Target: the bacterial UPF0102 protein KDK51_09080, MNALGKQAEQEACRYLKKQGYQILAQNWRHHFGEIDIIAQDAQELVFVEVKSLTNSQTFDPMDHITHKKINTLRKLAQSYTSNLVKDIDQRIDIILVYCDTLPWRIDHFKDAIE

Starting antibody Fv, numbered sequentially along each chain: VH: QVQLQESGPGLVAPSQSLSITCTVSGFPLASYAMNWVRQPPGKGLEWLGMILTSGATFYNSALKSRLSISKDNSKSQVFLKMNSLHTDDTARYYCARIGRMSLKYWGQGTTVTVSS VL: DIVLTQSPASLSASVGETVTITCRASGNVNSLLAWYQQKQGKSPQLLVYYADDLVDGVPSRFSGSGSGTQYSLKINSLQPDDFGSYYCQHFRSNPTFGGGTKLEIK

None of these antibodies was made or assayed, so all structures and binding effects are predictions.

## Mutant 1

Heavy-chain T53E with light-chain Y49H was computed to be strongly unfavorable. T53 in CDR-H2 had hydrogen-bonded to the target's H108 backbone, and framework Y49 to target E114. The mutant could not be placed reliably. Its new glutamate may have been repelled by nearby target D107.

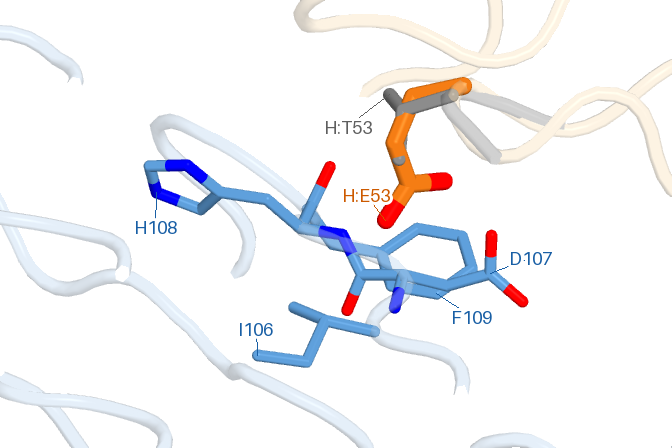
Heavy-chain T53E overlaid on the earlier pose near target D107 and H108, with the old side chain gray, the new one orange and target residues blue. In every panel, a dashed line is a polar contact in that particular model; the discussion ignores those that don't recur across predictions.

## Mutant 2

Light-chain L32N/D53S gave a predicted gain and became the parent sequence. N32 in CDR-L1 lay against target M62, as leucine had. In CDR-L2, serine replaced a salt bridge to target R74 with a hydrogen bond, so that charge pair appeared dispensable. Light-chain Y49 also gained a bond to the target's E114 backbone, which may have helped.

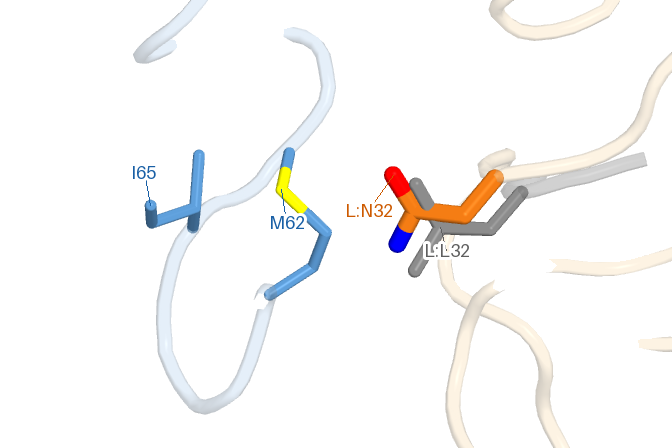
Light-chain L32N beside target M62 and I65.

## Mutant 3

Predicted binding was much weaker with heavy-chain A56E and light-chain N32V. A56 had rested against target R105, and N32 against target M62. Glutamate might seem a natural partner for arginine, but no dependable binding mode emerged. Either the larger acid or the branched valine could have fitted poorly.

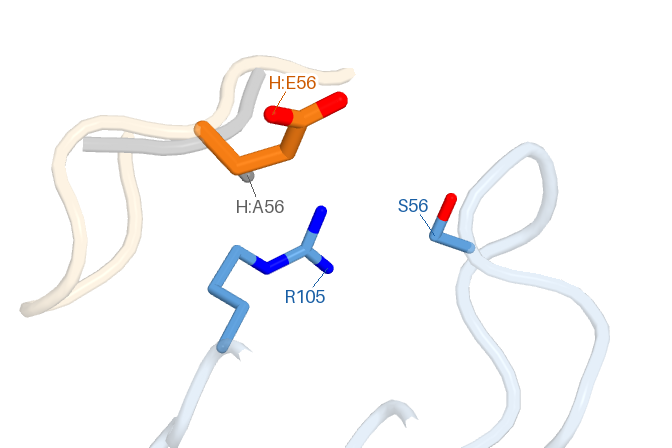
Heavy-chain A56E near target S56 and R105.

## Mutant 4

Heavy-chain L52K/T53N was predicted to destabilize the complex severely. L52 had contacted target F59 and D107, while T53 bonded to the target's H108 backbone. The new arrangement was uncertain, but lysine plausibly made a poor replacement for a compact hydrophobic group beside an aromatic ring.

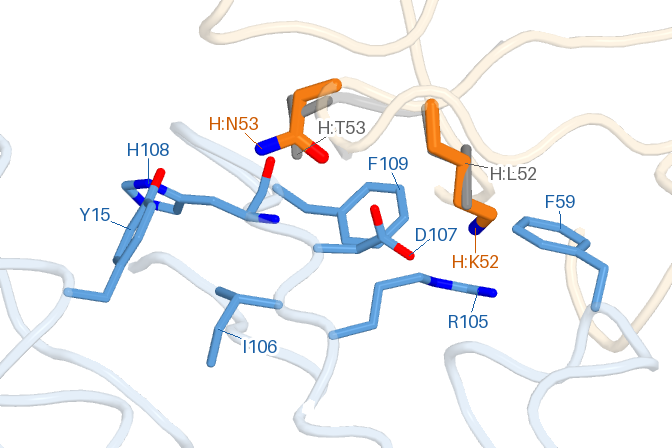
Heavy-chain L52K/T53N superimposed on the earlier pose, near target F59, D107 and H108.

## Mutant 5

Light-chain Y49R/S53N produced a predicted loss. Y49 had hydrogen-bonded to both the side chain and backbone of target E114, whereas arginine only grazed it despite the opposite charge. N53 lost serine's bond to target R74. Hydrophobic contacts with target I70, F109 and A112 also disappeared, suggesting a wider loosening.

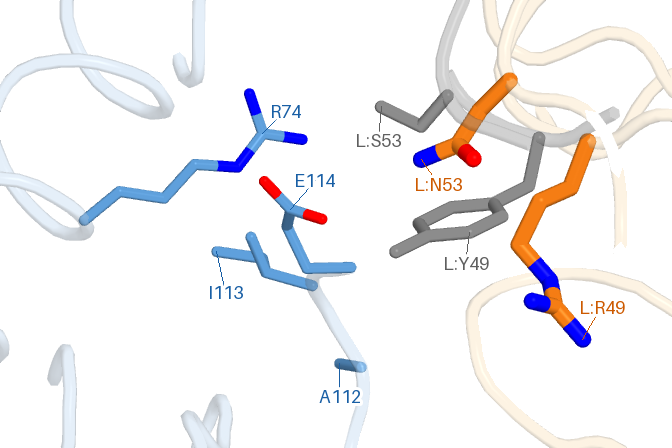
Light-chain Y49R/S53N with target R74 and E114.

## Mutant 6

Heavy-chain L52N plus light-chain Y50F was predicted to be highly deleterious and left the binding mode unresolved. Y50 in CDR-L2 had nestled among target M62, I70, A112 and I113 and hydrogen-bonded to the A112 backbone. Phenylalanine removed its hydroxyl, while asparagine put a polar group where leucine had met target F59. Either could have been responsible.

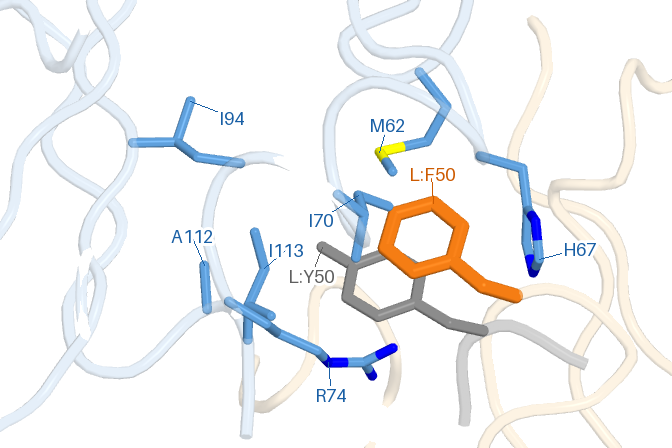
Light-chain Y50F among target M62, I70, A112 and I113.

## Mutant 7

Heavy-chain R100A with light-chain S93F was computed to be favorable, and both were kept. Alanine in CDR-H3 gave up salt bridges to target D111 and E114 but retained the main-chain bond to D111. In CDR-L3, serine had only brushed target F59; F93 made a main-chain bond to it and leaned on target D60.

Light-chain Y49 gained a bond to target R74, and Y50 shifted its bond from the target's A112 backbone to that of I65. These contacts may have outweighed the lost charge pairs.

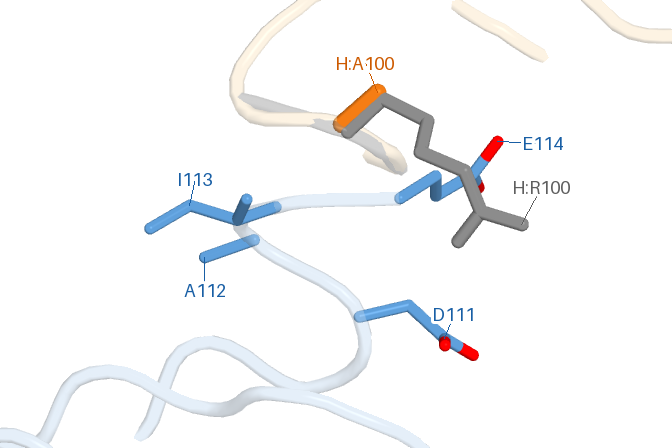
Heavy-chain R100A beside target D111 and E114.

## Mutant 8

A large predicted loss followed light-chain R92H/P95I, with no credible docked structure. R92 in CDR-L3 had formed salt bridges with target D60 and D63, which a shorter, mostly neutral histidine would struggle to keep. P95 had scarcely touched target F59, but replacing it may have altered the loop's shape.

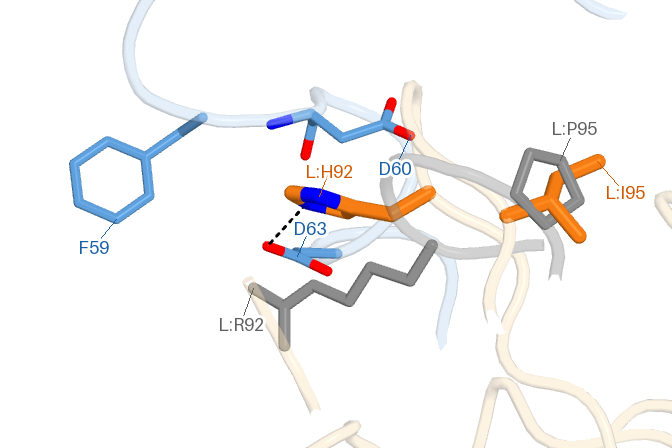
Light-chain R92H/P95I near target F59, D60 and D63.

## Mutant 9

Heavy-chain L52H/A100H with light-chain Y49R made predicted binding far weaker. The substitutions disturbed three sites: L52 against target F59 and D107, A100 along target D111 and E114, and Y49 between target R74 and E114. Without a trustworthy pose the effects could not be separated, though replacements at 52 and 49 had featured in earlier losses.

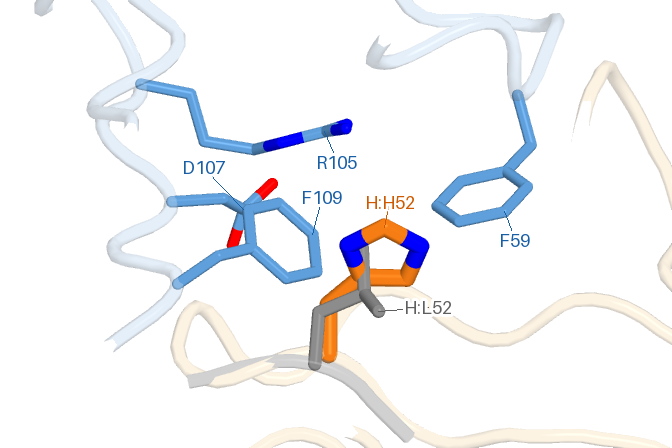
Heavy-chain L52H laid over the earlier pose, near target F59 and D107.

## Mutant 10

Heavy-chain S31D/F58Y with light-chain D56N was predicted to be beneficial and became the parent sequence. In CDR-H1, D31 added a salt bridge to serine's existing contact with target K110. Y58 in CDR-H2 stayed against target T58 and F59 and gained hydrogen bonds to target R105 and the S56 backbone, as an added hydroxyl allows. Light-chain N56 only skimmed target E114, where aspartate had made no lasting contact, but losing the negative charge may have helped.

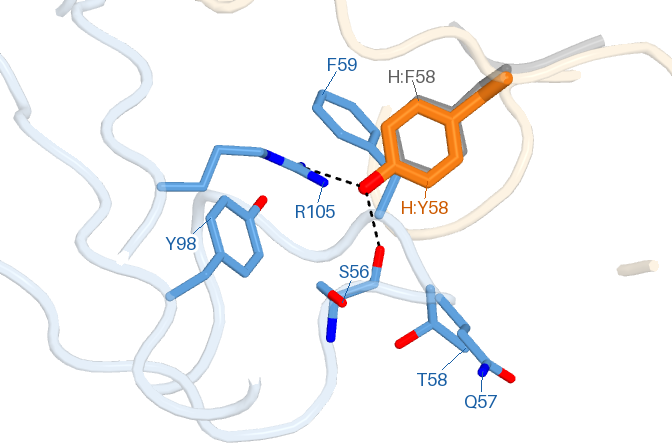
Heavy-chain F58Y with target S56, T58, F59 and R105.

## Mutant 11

Heavy-chain D31E with light-chain Y50P/F93I was computed to be unfavorable. E31 preserved the salt bridge to target K110. Proline, however, made only glancing contacts where Y50 had fitted against target M62, H67 and I70 and bonded to I65 and H67. I93 touched target T58 and D60 but lost the main-chain bond to F59, and light-chain Y49 lost bonds too. Removing Y50 seemed the likeliest cause.

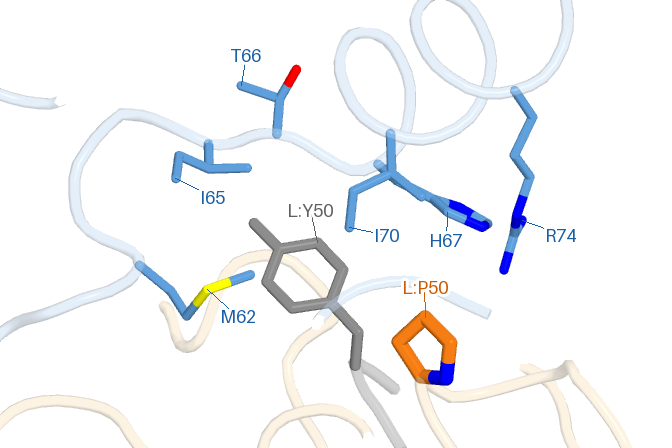
Light-chain Y50P near target M62, I65, H67 and I70.

## Mutant 12

Heavy-chain G99T with light-chain F91M was predicted to stabilize the complex, and both were carried forward. T99 in CDR-H3, like glycine, hardly reached the target, and M91 in CDR-L3 touched target F59 less than phenylalanine had. Heavy-chain I98 regained contact with target F109, but the contacts otherwise did little to explain the result.

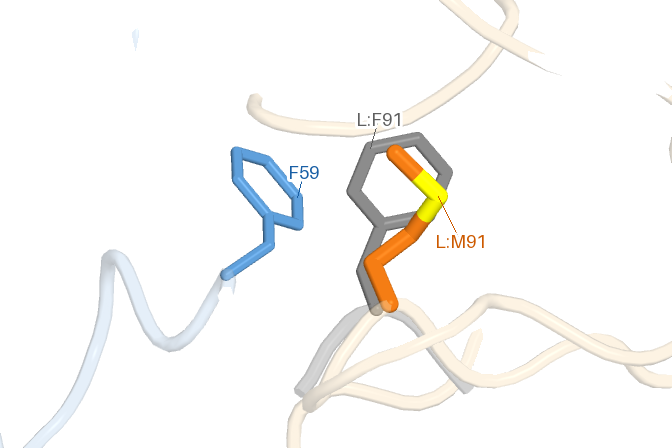
Light-chain F91M beside target F59.

## Mutant 13

Predicted binding was weaker for heavy-chain Y32R/K104R with light-chain S53W. R32 traded tyrosine's packing against target K110 for a bond to its backbone and a salt bridge to target D111. R104 kept lysine's salt bridge to target E114. W53 spread over target H67, N71 and R74 and bonded to H67, but lost serine's bond to R74. Its bulk may have displaced light-chain Y50, which shifted from target I65 back toward A112.

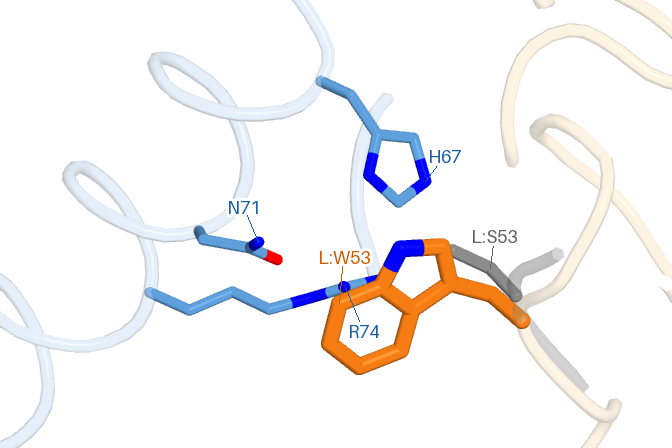
Light-chain S53W against target H67, N71 and R74.

## Mutant 14

Heavy-chain D31T with light-chain R92I brought a large predicted loss. D31 had paired with target K110, and R92 with target D60. Neither neutral replacement could form a salt bridge, and the mutant's placement was unreliable. Since serine had been tolerated at 31, the arginine was probably the greater loss.

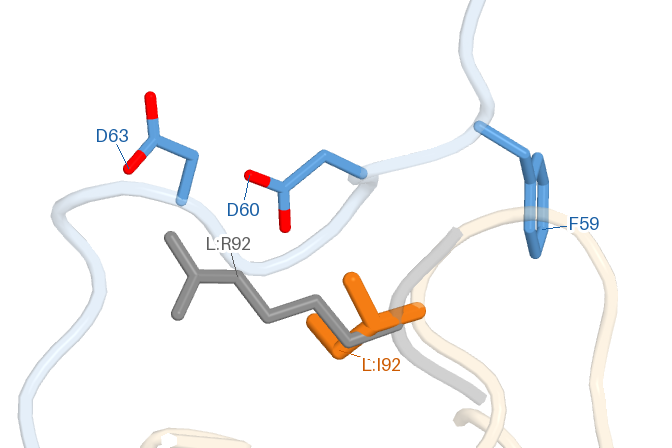
Light-chain R92I mapped onto the earlier pose, near target D60 and D63.

## Mutant 15

Heavy-chain T99S with light-chain F93S was predicted to be neutral, so the parent sequence stayed. Position 99 remained marginal to the interface. S93 touched target T58 instead of D60 and kept the main-chain bond to F59, while light-chain R92 regained its salt bridge to target D63. The ring at 93 thus appeared nonessential.

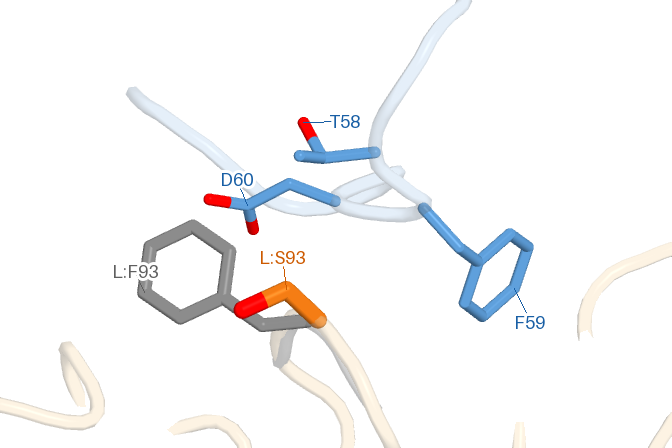
Light-chain F93S beside target T58, F59 and D60.

## Mutant 16

Heavy-chain K104D with light-chain F93Y was predicted to be strongly deleterious, and no convincing complex formed. K104 in CDR-H3 had paired with target E114, so the charge reversal probably turned attraction into repulsion. A hydroxyl added to F93, which had lain against target D60, could also have contributed.

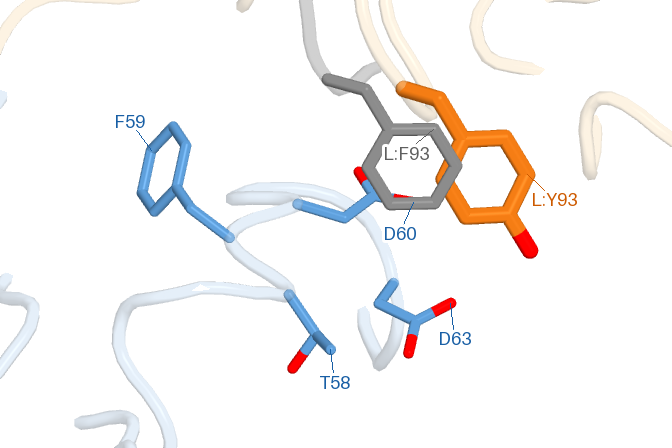
Light-chain F93Y near target T58, F59, D60 and D63.

## The final design

Mutant 12 was the best overall, with a confidently modelled interface and much stronger predicted binding than the start. It carried heavy-chain S31D/F58Y/G99T/R100A and light-chain L32N/D53S/D56N/F91M/S93F.

Final sequence: VH: QVQLQESGPGLVAPSQSLSITCTVSGFPLADYAMNWVRQPPGKGLEWLGMILTSGATYYNSALKSRLSISKDNSKSQVFLKMNSLHTDDTARYYCARITAMSLKYWGQGTTVTVSS VL: DIVLTQSPASLSASVGETVTITCRASGNVNSNLAWYQQKQGKSPQLLVYYADSLVNGVPSRFSGSGSGTQYSLKINSLQPDDFGSYYCQHMRFNPTFGGGTKLEIK

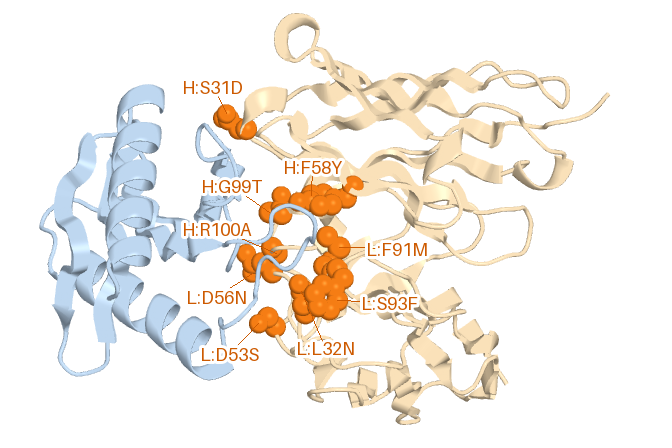
The final complex, with the target pale blue, the binder pale orange and side chains that differ from the start as orange spheres.

## What the predictions favored

Substitutions were always combined, so individual preferences remained inferences. The predictions favored hydrophobic cover for target F59, M62 and F109, supplied by heavy-chain M50, L52, I98 and M101. They also favored tyrosines able to pack and hydrogen-bond: heavy-chain Y58 at target F59 and R105, light-chain Y49 at target R74 and E114, and light-chain Y50 at target M62, H67 and I70. Small hydroxyl side chains suited heavy-chain 53 and 54, along target D107 and H108, and light-chain 53, facing target R74.

The favored charges were light-chain R92 opposite target D60, heavy-chain K104 opposite target E114, and heavy-chain D31 opposite target K110. Other salt bridges appeared expendable, with alanine sufficing at heavy-chain 100.

The predictions argued against polar replacements for heavy-chain L52, acids at heavy-chain 53, 56 or 104, larger side chains at light-chain 53, and removing light-chain Y49, Y50 or R92.